# A nanobody against a bacterial nuclear transport factor 2 family protein

The target was a bacterial protein of the nuclear transport factor 2 family, possibly a single domain of it. The site spanned helix, strands and loops, mixing hydrophobic side chains with acidic ones.

Target sequence: MSTEDVVNHHLALFGAGDVDATMEDYTDDSVLILPDATLTGLSTIRAAFTDFYEGLFKPGTYEFTMDRTEVSGDTGYILWHSTNLGADVKLGTDTFVIRDGKIVVQTFAALIEEK

Starting nanobody: QVQLVESGGGLVQAGDSLRLACAASGIQVIFYSMGWFRQAPGKEREYIARITPLDGKTYYADSVKGRYTISRDNAKNTAYLQMNSLKPEDTANYYCAAGRKYGKTFRESDVDYWGQGTQVTVSS

Predicted complex (target, then binder):
Amino acid sequence: MSTEDVVNHHLALFGAGDVDATMEDYTDDSVLILPDATLTGLSTIRAAFTDFYEGLFKPGTYEFTMDRTEVSGDTGYILWHSTNLGADVKLGTDTFVIRDGKIVVQTFAALIEEK
Amino acid sequence: QVQLVESGGGLVQAGDSLRLACAASGIQVIFYSMGWFRQAPGKEREYIARITPLDGKTYYADSVKGRYTISRDNAKNTAYLQMNSLKPEDTANYYCAAGRKYGKTFRESDVDYWGQGTQVTVSS
Repeated sequence: MSTEDVVNHHLALFGAGDVDATMEDYTDDSVLILPDATLTGLSTIRAAFTDFYEGLFKPGTYEFTMDRTEVSGDTGYILWHSTNLGADVKLGTDTFVIRDGKIVVQTFAALIEEK
Repeated sequence: QVQLVESGGGLVQAGDSLRLACAASGIQVIFYSMGWFRQAPGKEREYIARITPLDGKTYYADSVKGRYTISRDNAKNTAYLQMNSLKPEDTANYYCAAGRKYGKTFRESDVDYWGQGTQVTVSS
């Protein structure tokens, strides 16, 4: 799978809120980097997506808009915003590093404005 | 199973500082509003401070603003409340709280998990 294919697959699964499917794109060596935390491995990353899909990004409760997608070699980049229950994400961004069809590094940052 | 365990309470004198800790298990604190409430004898439980999920913005009740600082250490999965310039009026049972809902207000109805409380007593 190309870098673009893995990123698009992740985004589709995120929209569906399917934790089991989401985790197929990660390995136990994968790292999810947040503004003030680094989450390593399948168990910790699964817990993060479970919290996303039960909270801020519960399917059917938010409107997501992709502002930019960029793919360069093994790196994917997205810029987005969303309107969510109780808050807006005024600016969201992720970077994905893909290796052997898996997300080995992902960064996430969001500027959140509570309502 | 989610647990929030407070520690660091005790007896101190007016003007002292004290640091409370709230160790969490079963959740990752970065994905929750972590907050502190307190209940003085004969009074209703009152909101004190909150740190928001993800971006970590902090908010304080007017009664403690400038004296208390909420923080978190995501690697230790722990929230903290630094209490400075303590007054006898700060005597209360202090409760850690965790809630998933977003919104500018953080009320008891927004709390999904409570700690057991830790007593802070400030003598004159």

All structures and binding changes here were computed by a model that evaluated predicted interfaces; none was measured. Numbering runs sequentially along each chain and follows no antibody scheme.

Of the nanobody's binding loops, CDR1 met the target's L34, L39 and helix, CDR2 lay by F108, I112 and E114, and CDR3 reached from E54 to K115. Framework residues held the target's D36. Each step mutated the parent sequence, the best design up to that point.

## Step 1: I to Y at position 30, F to Y at position 31, K to Y at position 104

With these tyrosines in CDR1 and CDR3, the modelled interaction became far weaker, and the starting sequence stayed. The binder's I30 had rested on the target's L34, F31 on L39, A48, D51 and F52, and K104 on E114 and K115. The variant could not be placed reliably. Crowding or a buried hydroxyl may have contributed.

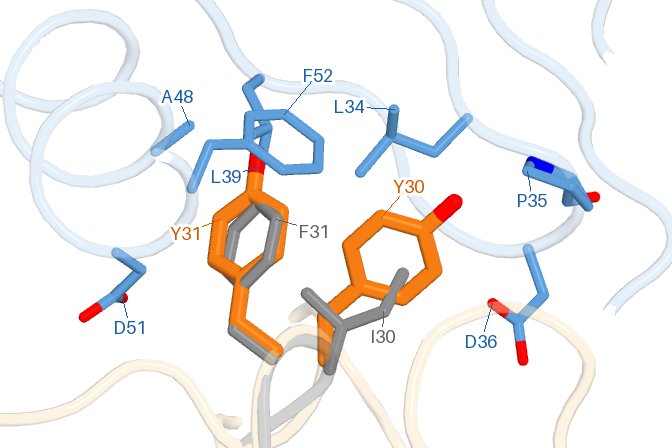
Tyrosines at binder positions 30 and 31, overlaid on the earlier pose near target L34, L39 and F52, with old side chains gray, new ones orange and target residues blue. These views use one predicted model apiece and draw its polar contacts as dashes; the description keeps to bonds found in a majority of the models.

## Step 2: Q to L at position 28, D to S at position 55

This pair was expected to give a stronger binder and became the parent sequence. In CDR1, Q28 had hydrogen-bonded to the backbone of the target's T44, whereas leucine lay against A47. In CDR2, D55 had only grazed the target's A110 and I112, and serine made no lasting contact. Elsewhere, binder T52 gained contact with E114, while L54 lost F52. Nonpolar packing on the helix could explain the gain, as could removing a negative charge near an acidic surface.

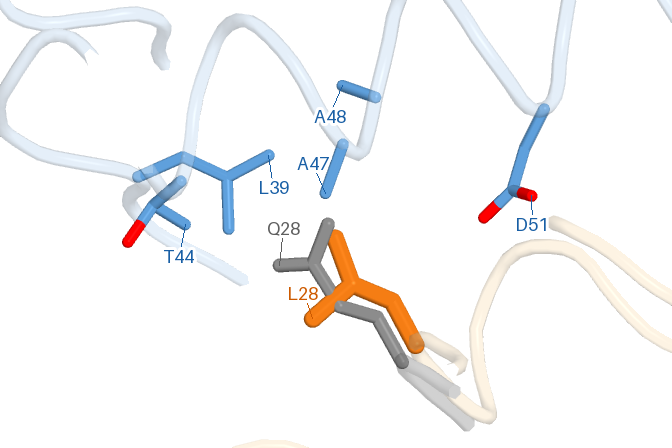
Q to L at binder position 28, beside target L39, T44 and A47.

## Step 3: Y to F at position 32, G to P at position 103

The modelled interaction weakened sharply, so both mutations were dropped. The binder's Y32 had hydrogen-bonded to the target's D51, and G103 had paired its backbone with the target's G86. No dependable pose emerged. Phenylalanine lacks tyrosine's hydroxyl, while proline stiffens a loop and has no backbone NH to donate, so either could have hurt.

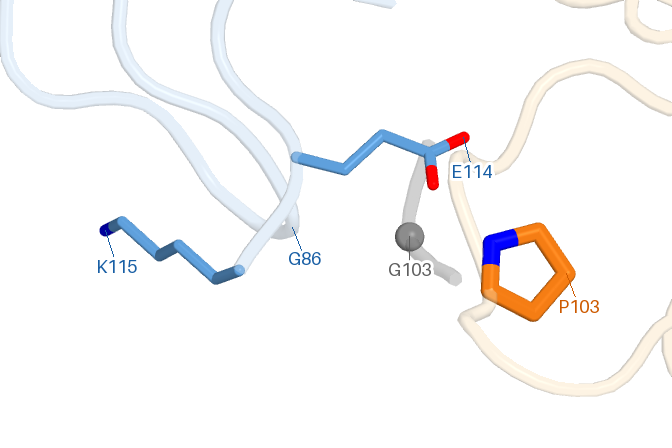
G to P at binder position 103, near target G86, E114 and K115.

## Step 4: F to W at position 31, Y to D at position 32

These CDR1 mutations were expected to make a much weaker binder and were discarded. The model found no convincing arrangement. Tryptophan may have been too large for the space F31 filled among the target's L34, L39, A48 and F52, and aspartate replaced a hydrogen-bond partner of the target's D51 with a like charge.

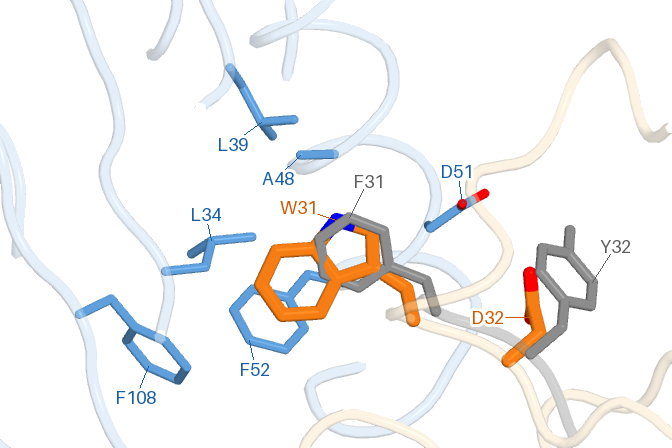
Binder W31 and D32, replacing F and Y, near target L34, L39, D51 and F52.

## Step 5: F to W at position 31, Y to R at position 102

The modelled interaction was far weaker, leaving the parent sequence unchanged. In CDR3, Y102 had lain against the target's L56, G86, A87, I112 and E114. Arginine might pair with E114, but would probably cover the nonpolar surface poorly. With position 31 also altered and the pose uncertain, the causes could not be separated.

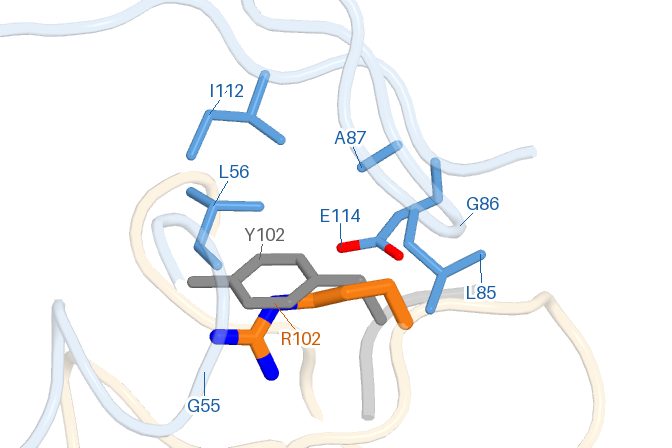
Y to R at binder position 102, among target L56, A87, I112 and E114.

## Step 6: R to I at position 100, Y to R at position 102

A much weaker binder was expected from this CDR3 pair, which was set aside. The binder's R100 had formed salt bridges with the target's D51 and E54, which isoleucine cannot do, and the ring at position 102 was gone too. The resulting complex was too uncertain to interpret.

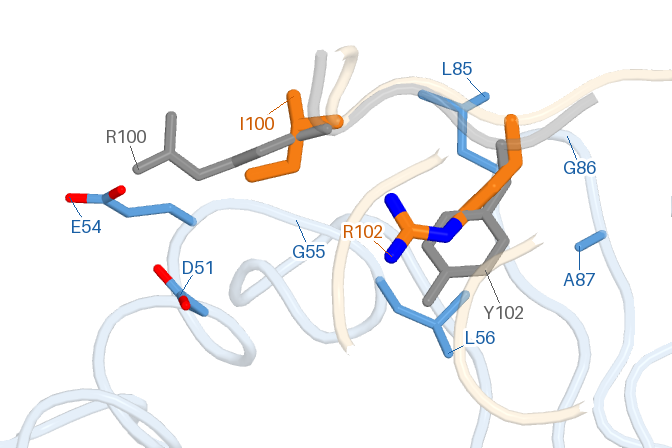
Binder I100 and R102, replacing R and Y, near target D51, E54 and L56.

## Step 7: K to R at position 57, R to H at position 100, K to P at position 104

The modelled interaction grew much weaker, and none of these mutations was kept. The binder's K57 had hydrogen-bonded to the backbone of the target's I112, and K104 had paired backbones with K115. No reliable pose was found. Proline could have disrupted that pairing, and histidine, short and mostly neutral, was probably a poor substitute in R100's salt bridges.

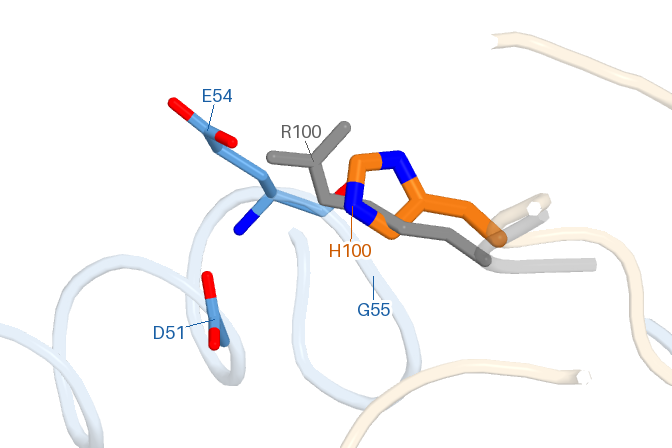
R to H at binder position 100, facing target D51 and E54.

## Step 8: T to S at position 52

This single CDR2 mutation strengthened the modelled interaction and entered the parent sequence. Threonine had merely leaned on the target's E114; serine hydrogen-bonded to it, and the binder's Y59 now did too. Removing a methyl group apparently let the hydroxyls settle around the carboxylate.

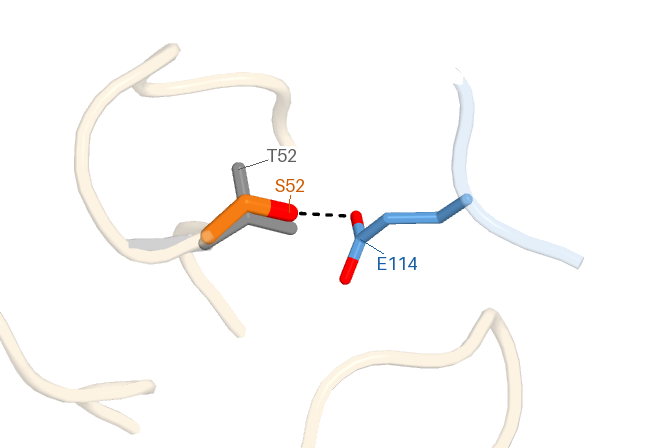
T to S at binder position 52, beside target E114.

## Step 9: I to F at position 30

The variant was expected to be a far weaker binder and was abandoned. Phenylalanine touched the target's L34 and D36, just as isoleucine had. However, the binder's F31 lost contact with L39 and G103 lost its backbone bond to G86, although L54 regained F52. The larger ring seems to have shifted the nanobody at its neighbours' expense.

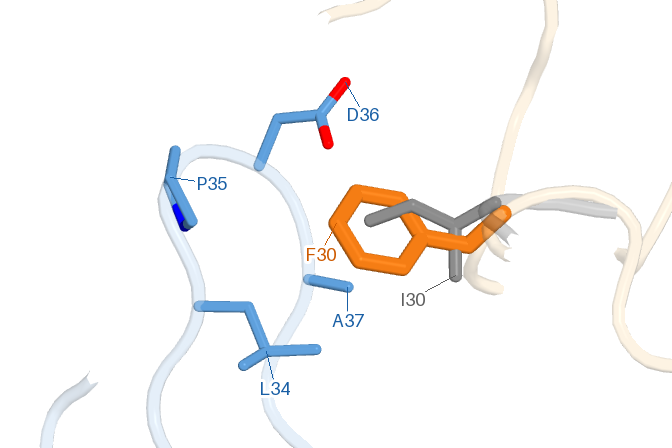
I to F at binder position 30, against target L34 and D36.

## Step 10: I to V at position 30, Y to H at position 32, S to A at position 33

Together these CDR1 mutations made the modelled interaction stronger, and all were carried forward. Valine kept the target's L34 but released D36. Histidine only brushed the target's D51, where tyrosine had packed, and position 33 made no steady contact in either form. The binder's L54 gained contact with F108. A slimmer loop may have seated better, but no single mutation could be credited.

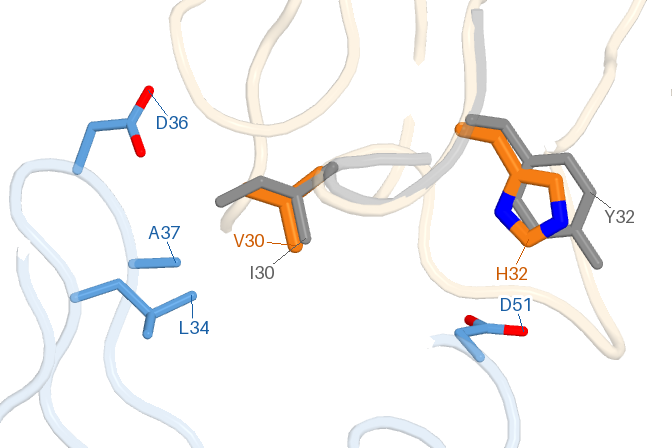
Binder V30 and H32, replacing I and Y, near target L34, D36 and D51.

## Step 11: L to F at position 28, R to D at position 100, Y to R at position 102

The modelled interaction fell off steeply, and the parent sequence stood. The binder's L28 had been nestled against the target's L39, T44 and A47, R100 paired with E54, and Y102 packed around L56. No trustworthy pose remained. Aspartate facing E54 would presumably repel it, adding to any cost of the other mutations.

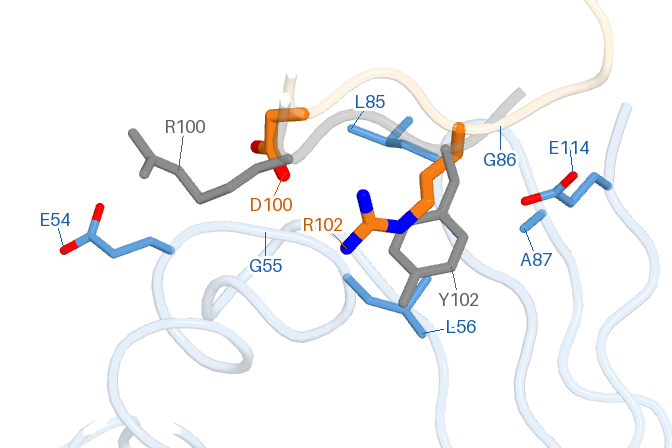
Binder D100 and R102, replacing R and Y, near target E54, L56 and E114.

## Step 12: V to R at position 30, Y to V at position 102

This combination was expected to be a much weaker binder and was not retained. Arginine traded packing on the target's L34 for a salt bridge with D36, while the binder's N74 lost its bond to the D36 backbone. Valine at 102 still reached the target's L56 and E114, but no longer G86, A87 or I112. The new charge pair apparently could not repay the lost contacts.

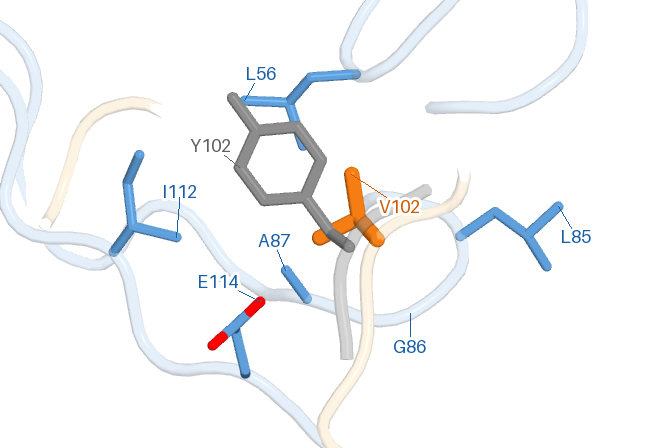
Y to V at binder position 102, among target L56, G86, A87 and I112.

## Step 13: F to V at position 31, S to D at position 52, K to T at position 57

A far weaker modelled interaction followed, so the parent sequence was kept. Valine retained the target's A48 and D51 but lost L34, L39 and F52. Aspartate set a negative charge beside the target's E114, where serine had hydrogen-bonded. Neither residue at 57 made steady contact. The binder's K104 also lost its hold on E114 and K115. Reduced hydrophobic packing and charge repulsion were both plausible causes.

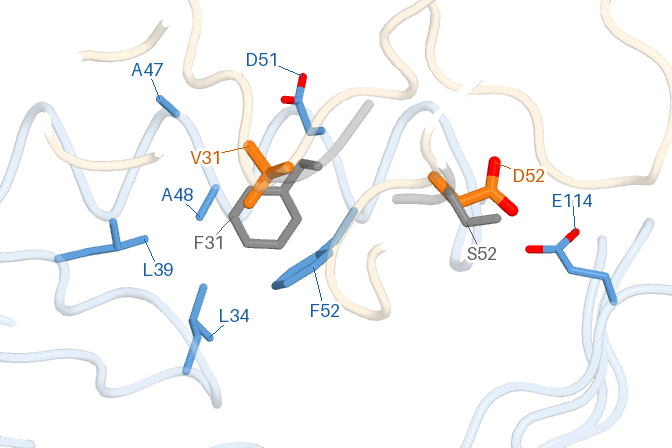
Binder V31 and D52, replacing F and S, near target L34, L39, F52 and E114.

## Step 14: L to Q at position 28, H to Y at position 32, S to D at position 55

Restoring these starting residues weakened the modelled interaction, and they were not adopted. Glutamine recovered the bond to the target's T44 backbone but gave up leucine's packing on L39, T44 and A47. Tyrosine, like histidine, scarcely met the target's D51, and aspartate only skimmed I112. As in step 2, leucine's packing offered a likely explanation, though it was never tested alone.

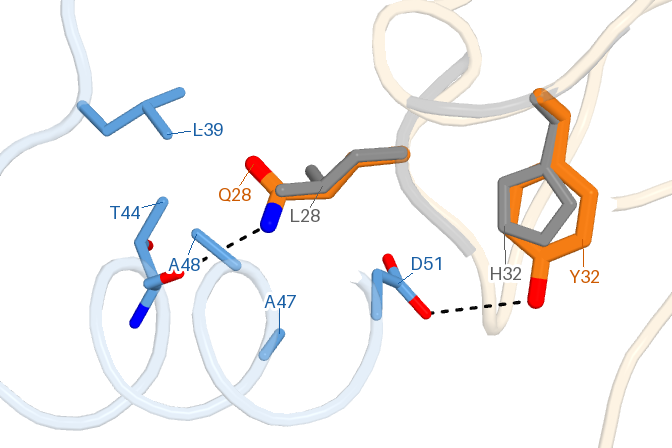
Binder Q28 and Y32, replacing L and H, near target T44, A47 and D51.

## Step 15: L to Y at position 28, K to W at position 104

With these aromatics the design was expected to be a far weaker binder, and it was passed over. Tyrosine kept the target's T44 and A47 but lost L39. Tryptophan still touched K115 and bonded to its backbone, but lost E114 and removed a positive charge near that acid. Extra bulk seemingly bought no better fit.

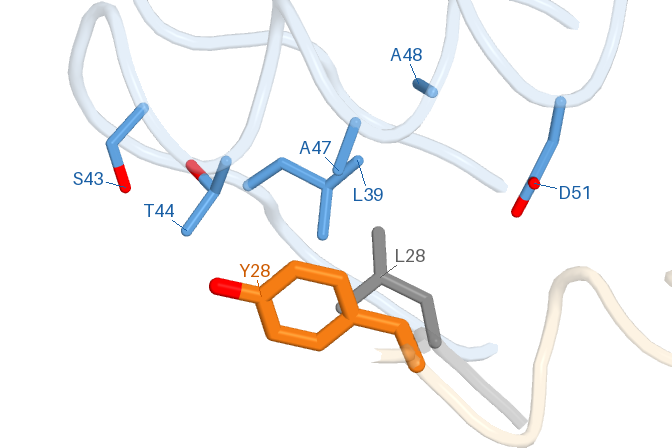
L to Y at binder position 28, beside target L39, T44 and A47.

## Step 16: F to W at position 31, S to D at position 52, Y to H at position 59

The modelled interaction became much weaker, and the parent sequence remained. The variant had no credible pose. Both binder hydroxyls that had bonded to the target's E114 were replaced, one by a like charge, and tryptophan may again have crowded position 31.

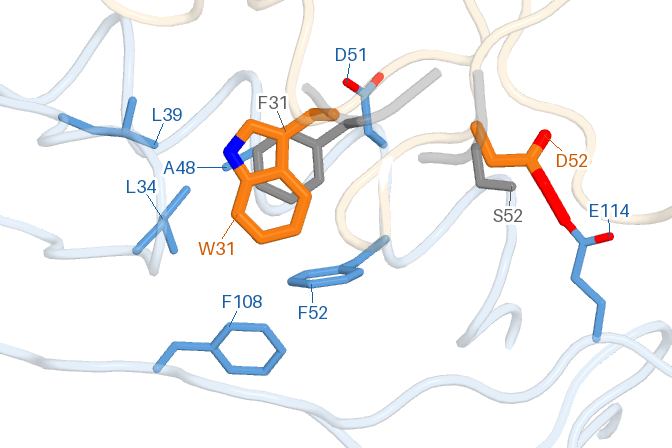
Binder W31 and D52, replacing F and S, near target L39, F52 and E114.

## What the predictions favor

The best design was the product of step 10, which also carried the mutations of steps 2 and 8. It was expected to be a far stronger binder than the start, and its interface was predicted with confidence.

Final nanobody: QVQLVESGGGLVQAGDSLRLACAASGILVVFHAMGWFRQAPGKEREYIARISPLSGKTYYADSVKGRYTISRDNAKNTAYLQMNSLKPEDTANYYCAAGRKYGKTFRESDVDYWGQGTQVTVSS

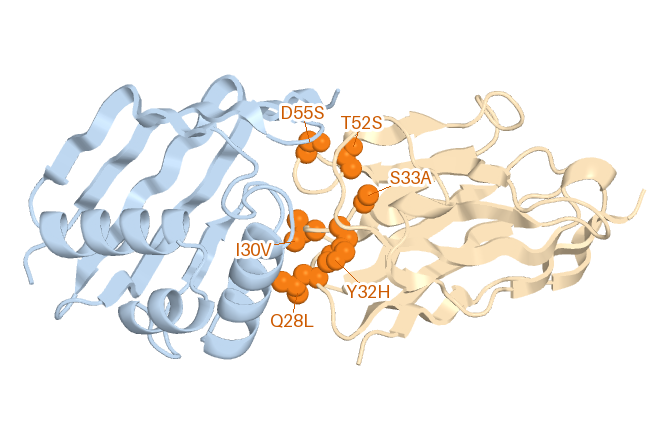
The final complex, target pale blue and binder pale orange, with side chains that differ from the start as orange spheres.

The predictions favored aromatic rings at binder positions 31 and 102: phenylalanine against the target's L34, L39 and F52, and tyrosine against L56, A87 and I112. Every replacement fared badly, though always alongside other mutations. Modest aliphatic side chains supplied further packing, with binder L28 on the helix, V30 on L34, and L54 on F108 and I112.

The target's acids were best met by positive charges and hydrogen-bond donors: binder R50, S52, Y59 and the G103 backbone at E114, R100 at E54, and framework R72 and N74 at D36. Binder K104 held the target's E114 and K115.

The clearest thing to avoid was a bulky ring at position 30. Combined mutations also argued against aromatics at 28 and 104, acids at 52 and 100, and proline at 103 or 104.